# Fitting a nanobody to a PELO surface

How should a binder cover a surface where oily side chains lie among charges and exposed backbone? Burying hydrocarbon is generally favorable, but a buried polar group needs a partner to replace the water it loses. That is the problem posed by the helices and strands of this site on ERF1 domain-containing 1 protein (PELO, also called DOM34 or pelA), from environmental samples.

Target sequence: MGLDETKRANEYGAIDSLIFSEKAIQSNDEQEIMNFLNDVESKGGSVYSVDATTDAGLRVTGLGGIISILRFAVESS

Starting nanobody (VHH): QVQLVQSGGGLVQAGGSLRLSCAASVRTFGNYLIGWYRQAPGKQRELVADIVNPAYIEYADSGKGRFTISRDNAKNTVYLQMNRLKPEDTAVYYCHAINLINTGEDAWGQGTQVTVSS

In silico complex, binder last:
């Protein structure tokens, strides 16, 4: 799921947990990412960072650096 | 403490298909990244595919276009569908679970042999 799809899910308040690696911040506009993380939390989602050097962090980075776990499905329009 | 039980595998002719299953003993399976790995004799264990949910799937080049990973959260089970198998796919296949929220928790399945005869 790309960042645009994740942002769409967040518009519906669908994000239960967001997991990101620090490489996601380094690879994107830092302010945009930080604003998004804050918005996720403001809508009741939990935000978790993973250390990019761990097994979990390497896997998250390989999947795009940001993973959202949804409380419910979000329709594509 | 997560436990993974694998099933499927066996002997198949080249061009054939197998489906591997990995059942997990956890309450919150959705928080786990599940991966399939394989290890051929004399080689290092390598990633085949991993999944968190349908929006987050990764395939290694070795099985691209032939392997499909899927996940049934109601059954706490991850599947690897392997089609058009080749002799070079022969290996012991392992599933692996990493808790994305508590990253110190992970587990490996017991391994299942896949043998593809020419």
């Amino acid at each position: 799921m790309g960042l645009d799809e994740t942002k769409r899910a967040n518009e519906y308040g669908a994000i239960d947990s967001l997991i990101f690696s620090e490489k996601a911040i380094q690879s994107n506009d830092e302010q945009e990412i930080m604003n998004f993380l804050n918005d996720v939390e403001s809508k009741g989602g939990s935000v978790y960072s993973v250390d990019a050097t761990t097994d979990a962090g390497l896997r998250v980075t390989g999947l795009g650096g940001i993973i959202s776990i949804l409380r419910f499905a979000v329709e594509s329009s | 403490q997560v436990q993974l039980v694998q099933s499927g595998g066996g002997l198949v002719q080249a061009g054939g298909s197998l489906r591997l299953s990995c059942a997990a003993s956890v309450r919150t399976f959705g928080n786990y990244l599940i991966g399939w790995y394989r290890q051929a004799p004399g080689k290092q264990r390598e990633l085949v595919a991993d999944i968190v949910n349908p929006a987050y799937i990764e395939y290694a080049d070795s099985g691209k276009g032939r392997f499909t990973i899927s996940r049934d959260n109601a059954k706490n089970t991850v599947y690897l569908q392997m089609n058009r198998l080749k002799p070079e796919d022969t290996a012991v296949y392992y599933c692996h679970a990493i808790n994305l929220i508590n990253t110190g928790e992970d587990a490996w399945g017991q391994g299942t042999q896949v043998t593809v005869s020419s």

All structures and outcomes here are computed predictions about the interface, not measurements. Residues are numbered sequentially along each chain, without an antibody numbering scheme. Every mutation is in the binder, and each mutant is compared with the parent, the best design so far.

## 1. L33Q

Does L33Q strengthen or weaken the complex?

Prediction: It weakens it greatly. In the parent, Leu33 of CDR1 lies against the target's helical residues Arg59 and Leu63. With glutamine, no reliable binding pose emerges. A polar amide probably suits this spot poorly, since both leucine and the stem of arginine offer hydrocarbon. The parent stays.

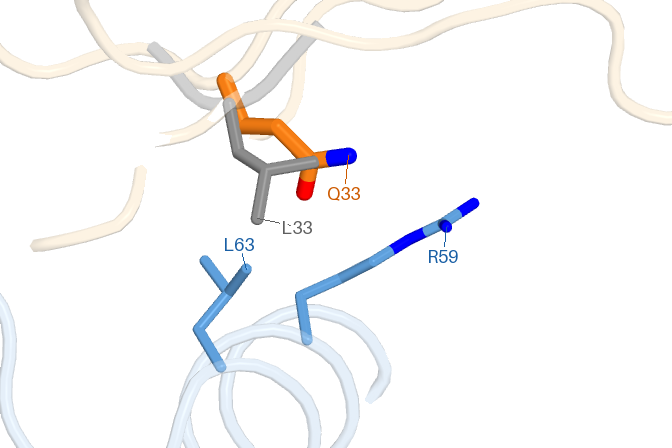
L33Q beside Arg59 and Leu63, with the old side chain gray, the new one orange and target residues blue. The close-ups each come from a single predicted structure, whose polar contacts are dashed; only those that persist from model to model count as bonds in the text.

## 2. L33K

Is binding tighter, looser or the same with L33K?

Prediction: Much looser. Again the model cannot place the binder with confidence. Lysine has a hydrocarbon stem, but it would bring a positive charge toward the target's Arg59 and give up leucine's branched shape against Leu63. Leu33 is retained.

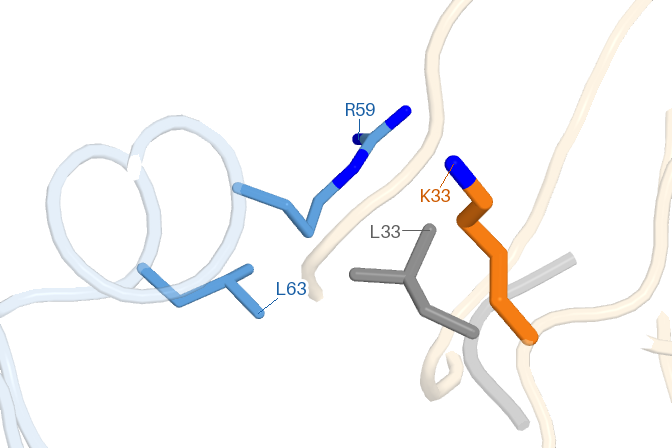
L33K near the target's Arg59 and Leu63.

## 3. Y56F and E58K

Do Y56F and E58K together leave the binder better or worse than the parent?

Prediction: Better. Both sit in CDR2. Tyr56 packs against the target's Met1, Ile67 and Ser68 and hydrogen-bonds to Ser68's side chain and backbone. Phe56 gives up those bonds and rests on Gly2, Ile66, Ile67 and Ser68. Lys58 still touches the target's Gly62 but loses Glu58's salt bridge to Arg59, which now meets the binder's Tyr37 and hydrogen-bonds to its His96.

The new packing and partners may outweigh the lost bonds, though neither mutation can take the credit alone. This mutant becomes the parent.

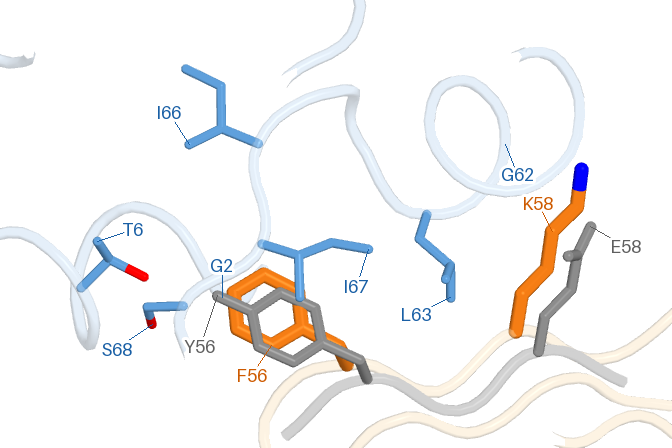
Y56F and E58K among the target's Gly2, Gly62, Leu63, Ile66, Ile67 and Ser68.

## 4. L33Q

Does L33Q improve binding in the new parent?

Prediction: No, it is a large regression. Once more, replacing the leucine that meets the target's Arg59 and Leu63 leaves no dependable pose. The CDR2 changes evidently do not make a polar group acceptable here, so Leu33 stays.

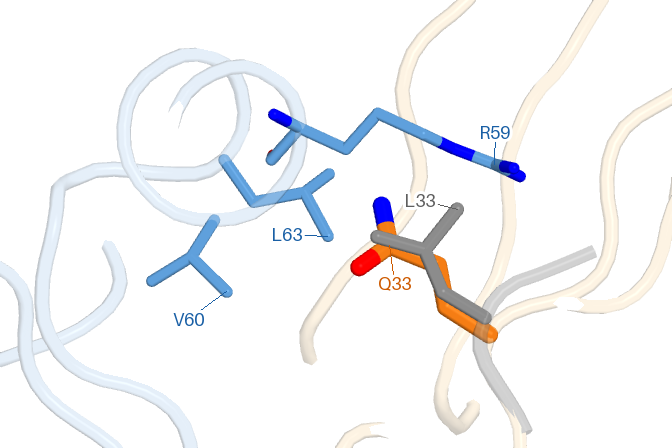
L33Q with the target's Arg59, Val60 and Leu63.

## 5. D50E

Is D50E an upgrade?

Prediction: No, a downgrade. Asp50 of CDR2 forms a salt bridge with the target's Arg59, and so does Glu50. However, the binder's Tyr37 loses its packing on Arg59 and Lys58 leaves the target's Gly62, while Ile98 gains contact with the target's Asp55. The extra methylene may preserve the charge pair at the expense of the surrounding fit. Asp50 is kept.

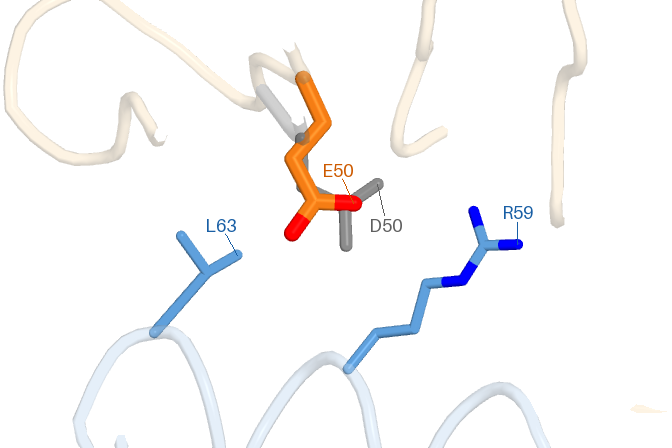
D50E beside the target's Arg59 and Leu63.

## 6. D50P

Does D50P strengthen or weaken the complex?

Prediction: It weakens it severely, and the binder's placement becomes uncertain. Proline has no charge to pair with the target's Arg59. It also lacks a backbone NH and could distort the start of CDR2. The mutant is dropped.

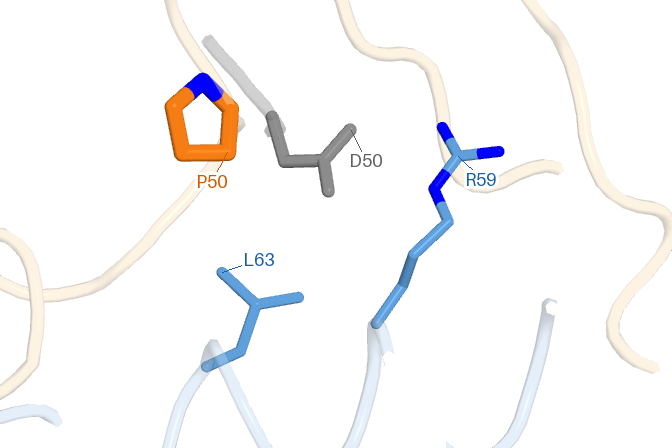
D50P laid onto the parent's pose, near the target's Arg59 and Leu63.

## 7. A55D

Is binding tighter, looser or the same with A55D?

Prediction: About the same. Ala55 in CDR2 only grazes the target's Gly2 and Glu5, and Asp55 only grazes Glu5. Neighboring acids can repel, but water probably screens them at this edge of the interface. The parent is unchanged.

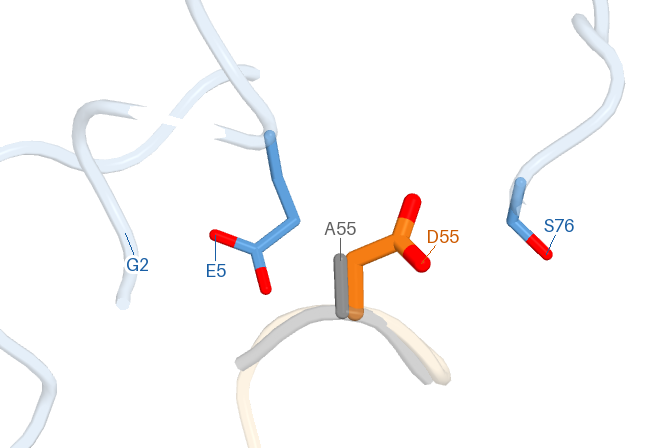
A55D with the target's Gly2, Glu5 and Ser76.

## 8. I101P

Does I101P leave the binder better or worse than the parent?

Prediction: Better. Both isoleucine and proline at this CDR3 position pack against Tyr48 on a target strand. Elsewhere, the binder's Asn31 and Val52 gain contact with the target's Ile69. Proline's ring sits well on aromatic faces, and its restricted backbone may hold the loop in a useful shape. Pro101 is carried forward.

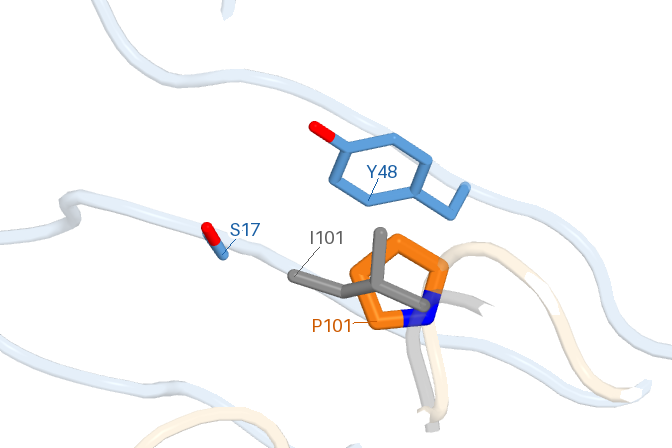
I101P next to the target's Ser17 and Tyr48.

## 9. F56Y

Does F56Y represent an improvement in binding?

Prediction: No, it is about level. Phe56 here lies on the target's Ile67 and Ser68. Tyrosine packs on Met1 and Ile67 and restores the hydrogen bonds to Ser68, but the binder's Asn53 loses its own bond to the Ser68 backbone. The hydroxyl seems to trade one polar interaction for another. Phe56 stays.

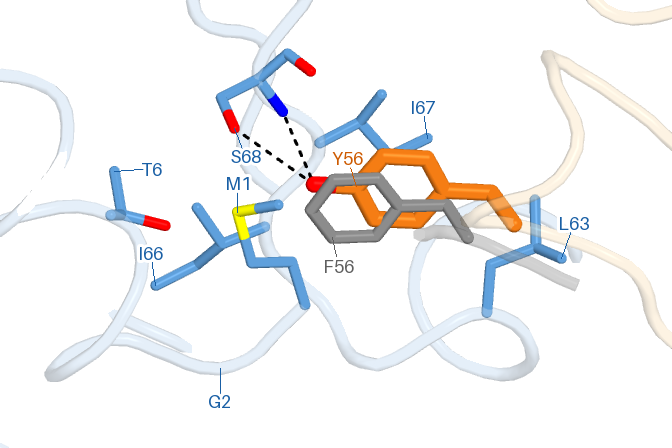
F56Y among the target's Met1, Gly2, Ile66, Ile67 and Ser68.

## 10. L33F

Is L33F an upgrade?

Prediction: No, a steep downgrade, with no convincing pose. Phenylalanine is nonpolar like leucine, so hydrophobicity alone is not enough against the target's Arg59 and Leu63. The broad, rigid ring probably cannot fit the space that leucine fills. Leu33 remains.

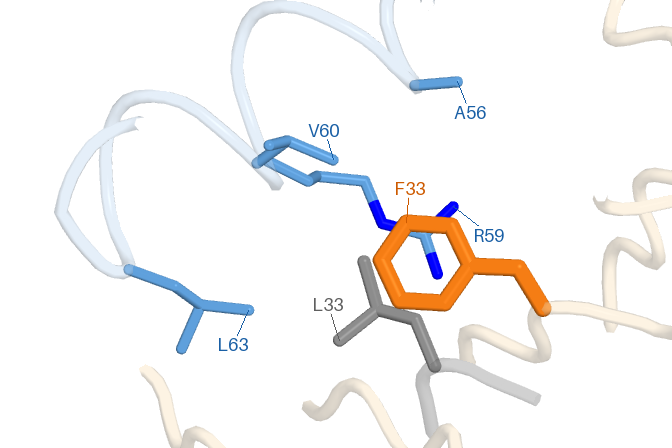
L33F near the target's Ala56, Arg59, Val60 and Leu63.

## 11. D50F and F56D

Do D50F and F56D together strengthen or weaken the complex?

Prediction: They weaken it greatly, and the model finds no trustworthy arrangement. The pair removes the acid that meets the target's Arg59 and puts a charge where a ring covered Ile67 and Ser68. Either mismatch could be damaging, and this mutant cannot separate them. Neither is kept.

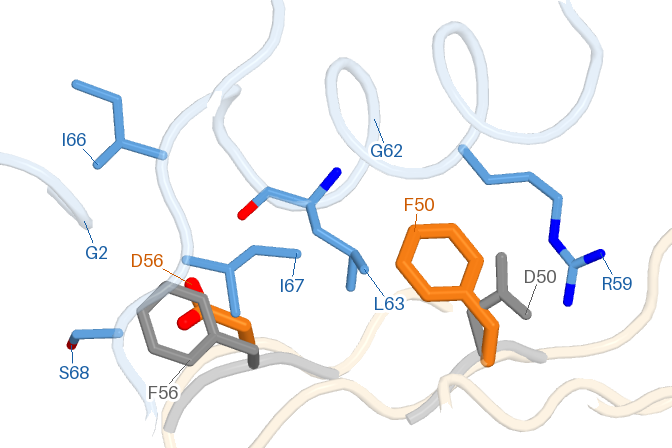
D50F and F56D laid onto the parent's pose, with the target's Arg59, Leu63, Ile67 and Ser68.

## 12. N31I and L100I

Is binding tighter, looser or the same with N31I and L100I?

Prediction: Looser. In CDR1, Asn31 touches the target's Ile69, whereas Ile31 also reaches Ser17, Ile19 and Tyr48. In CDR3, Ile100 keeps Leu100's contact with the target's Ile19, but the binder's Ile98 comes away from the target's Ala56. Wider contact need not mean better fit: the β-branched side chains may shift the loops, though the blame cannot be assigned to either one. The parent stands.

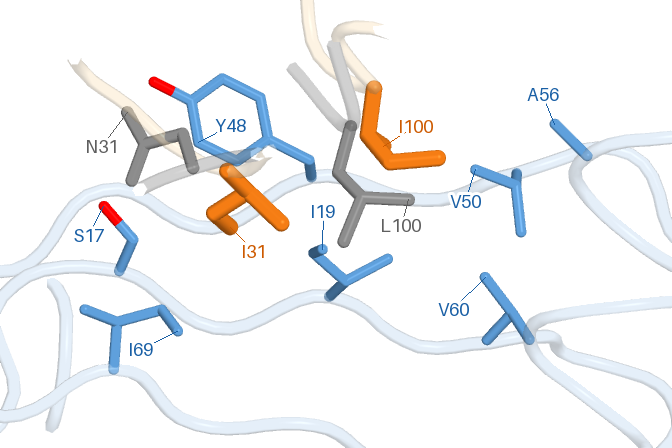
N31I and L100I around the target's Ser17, Ile19, Tyr48, Ala56 and Ile69.

## 13. I98G

Does I98G leave the binder better or worse than the parent?

Prediction: Much worse. Ile98 in CDR3 covers Ala56 on a target helix, while glycine makes no lasting contact. The binder's Asn31 and Val52 also lose the target's Ile69. Removing the side chain likely leaves a gap and loosens the loop, with effects across the interface. Ile98 is retained.

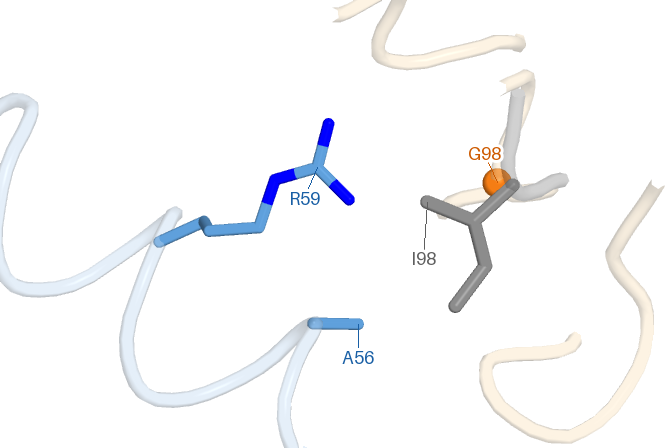
I98G opposite the target's Ala56 and Arg59.

## 14. N31Y

Does N31Y represent an improvement in binding?

Prediction: Yes, a large one. Where Asn31 packs only on the target's Ile69, Tyr31 spans Asp16, Ile69 and Val74 and hydrogen-bonds to Asp16. The binder's Val52 gives up its contact with Ile69. Tyrosine appears to suit this mixed patch, offering a ring to the nonpolar side chains and a hydroxyl to the acid. This mutant is the new parent.

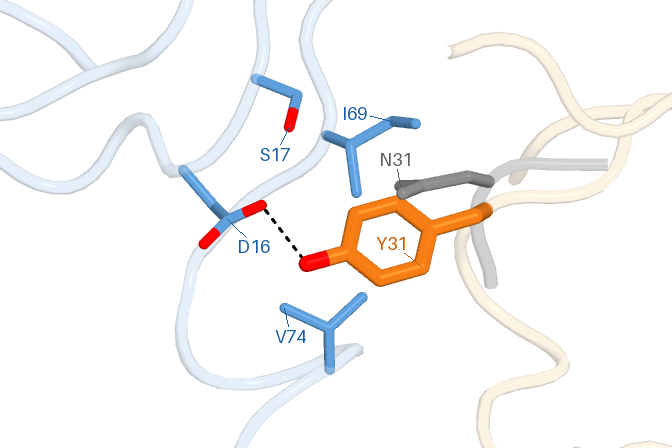
N31Y with the target's Asp16, Ser17, Ile69 and Val74.

## 15. G30R

Is G30R an upgrade?

Prediction: No, a downgrade. Gly30 in CDR1 merely brushes the target's Ile69, Ala73 and Val74. Arginine adds a salt bridge to the target's Asp16 and a hydrogen bond to its Leu70 backbone, but the binder's Tyr31 loses Val74. The new bonds may not repay that disturbance and the cost of immobilizing a long, well-hydrated side chain. Gly30 stays.

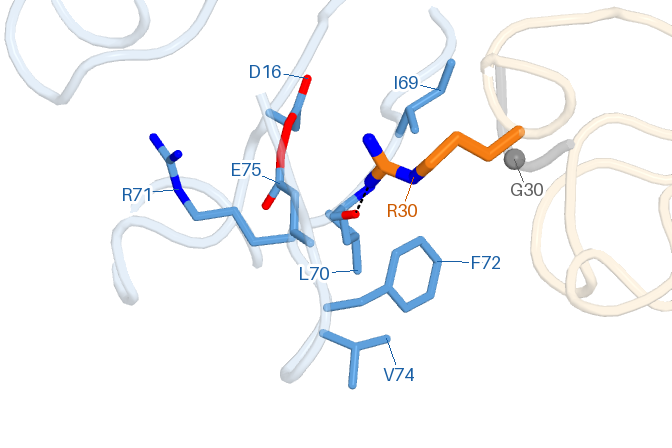
G30R near the target's Asp16, Ile69, Leu70 and Val74.

## 16. V52E

Does V52E strengthen or weaken the complex?

Prediction: It weakens it sharply. Val52 in CDR2 rests on Ile67 of a target strand, and with glutamate no pose is well supported. The likely cause is a carboxylate pressed against hydrocarbon, which cannot replace its lost water. The mutant is set aside.

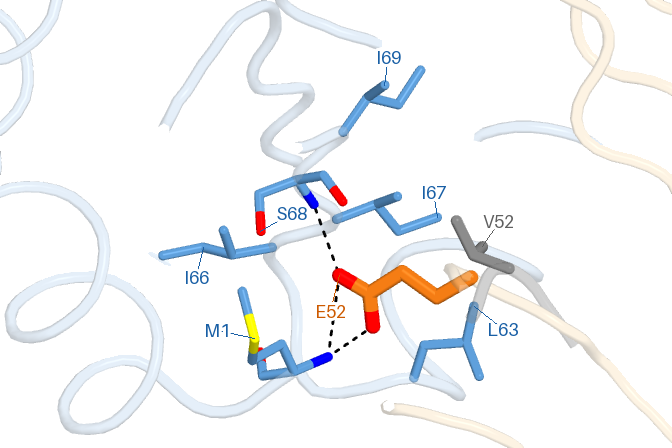
V52E amid the target's Leu63, Ile66, Ile67, Ser68 and Ile69.

## 17. L100F

Is binding tighter, looser or the same with L100F?

Prediction: Much looser. Leu100 in CDR3 now packs against the target's Ile19 and Ile67. Phenylalanine keeps Ile19 but exchanges Ile67 for Val60, and the binder's Ile98 gains contact with the target's Arg59. These contacts do not explain so large a loss, although the ring may be too bulky for the space. Leu100 is kept.

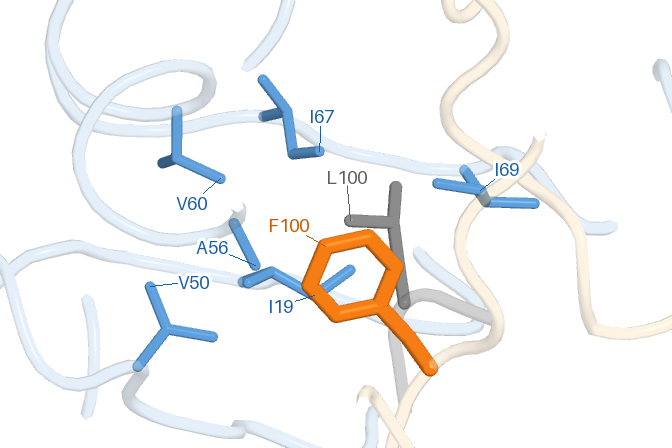
L100F among the target's Ile19, Val60, Ile67 and Ile69.

## 18. I57V

Does I57V leave the binder better or worse than the parent?

Prediction: Neither; binding looks about equal. Isoleucine and valine at this CDR2 position both make only glancing contact with the target's Leu63, so trimming one carbon presumably matters little. The parent keeps Ile57.

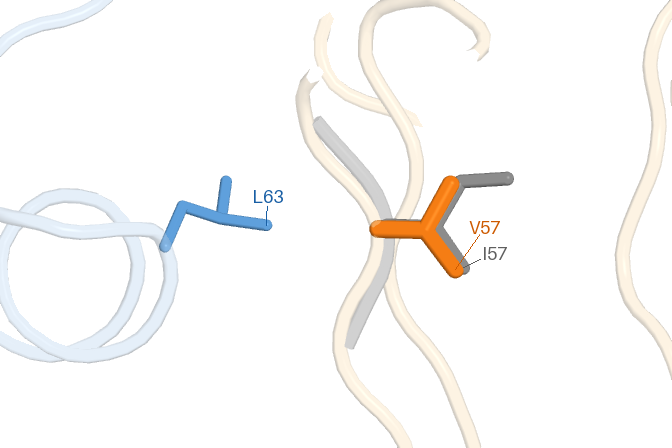
I57V beside the target's Leu63.

## 19. F56Y

Does F56Y improve binding in the parent that carries Tyr31?

Prediction: No, it is a regression. Phe56 packs on the target's Gly2, Ile67 and Ser68. Tyrosine again packs on Met1 and Ile67 and hydrogen-bonds to Ser68, while the binder's Asn53 loses its bond there. The binder's Ala55 gains a backbone hydrogen bond to Met1 and its Asp50 packs against Arg59, but Tyr31 loses the target's Val74. That loss may explain why a swap that was neutral in mutant 9 is now costly. Phe56 stays.

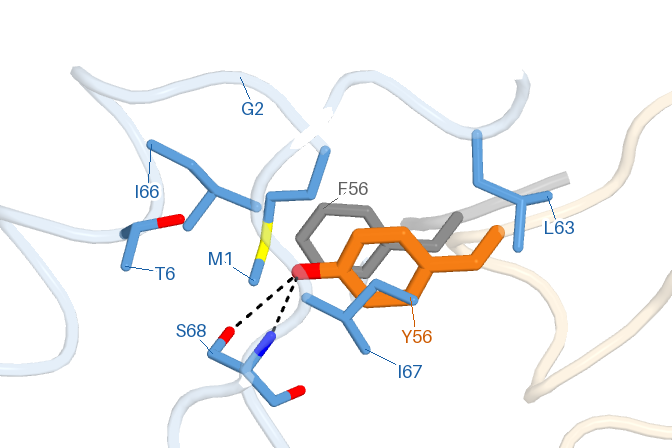
F56Y with the target's Met1, Gly2, Leu63, Ile67 and Ser68.

## The resulting design

The best design is mutant 14, which carries N31Y, Y56F, E58K and I101P. It is predicted to bind far better than the starting nanobody, and its interface is modelled with confidence.

Final sequence: QVQLVQSGGGLVQAGGSLRLSCAASVRTFGYYLIGWYRQAPGKQRELVADIVNPAFIKYADSGKGRFTISRDNAKNTVYLQMNRLKPEDTAVYYCHAINLPNTGEDAWGQGTQVTVSS

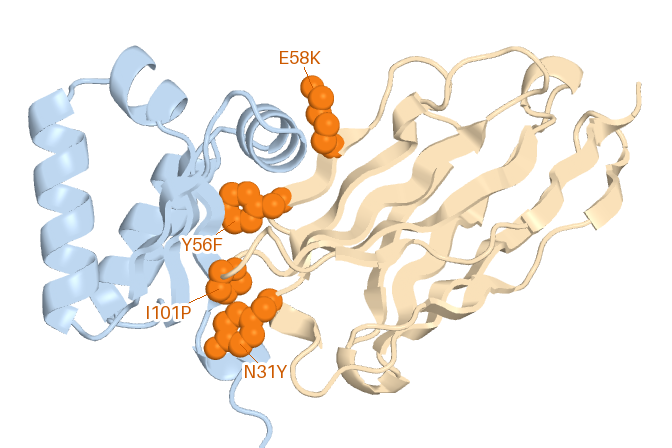
The whole final complex, with the target pale blue, the binder pale orange and side chains that differ from the start as orange spheres.

## What this target wants

Around the target's Arg59 and Leu63, the predictions favor leucine at binder position 33 and a short acid, aspartate, at 50, with Tyr37 and His96 also engaging the arginine. Lys58 lies against Leu63, though its contribution is never isolated.

Over the target's strands, they favor well-fitted nonpolar side chains: Val52 and Phe56 on Ile67, Leu100 on Ile19 and Ile67, and Pro101 on Tyr48. The binder's Ile98 covers the helical Ala56, and its Asn53 satisfies the Ser68 backbone. The largest predicted gain comes from tyrosine at 31, which matches both the acidic Asp16 and the nonpolar Ile69 and Val74.

The predictions argue against polar or charged replacements at 33 and 52, phenylalanine at 33 and 100, lengthening or removing the acid at 50, and glycine at 98. Extra polar bonds from Arg30 or Tyr56 bring no predicted benefit, and both come with a loss when Tyr31 slips off Val74. Peripheral positions 55 and 57 tolerate the changes tried.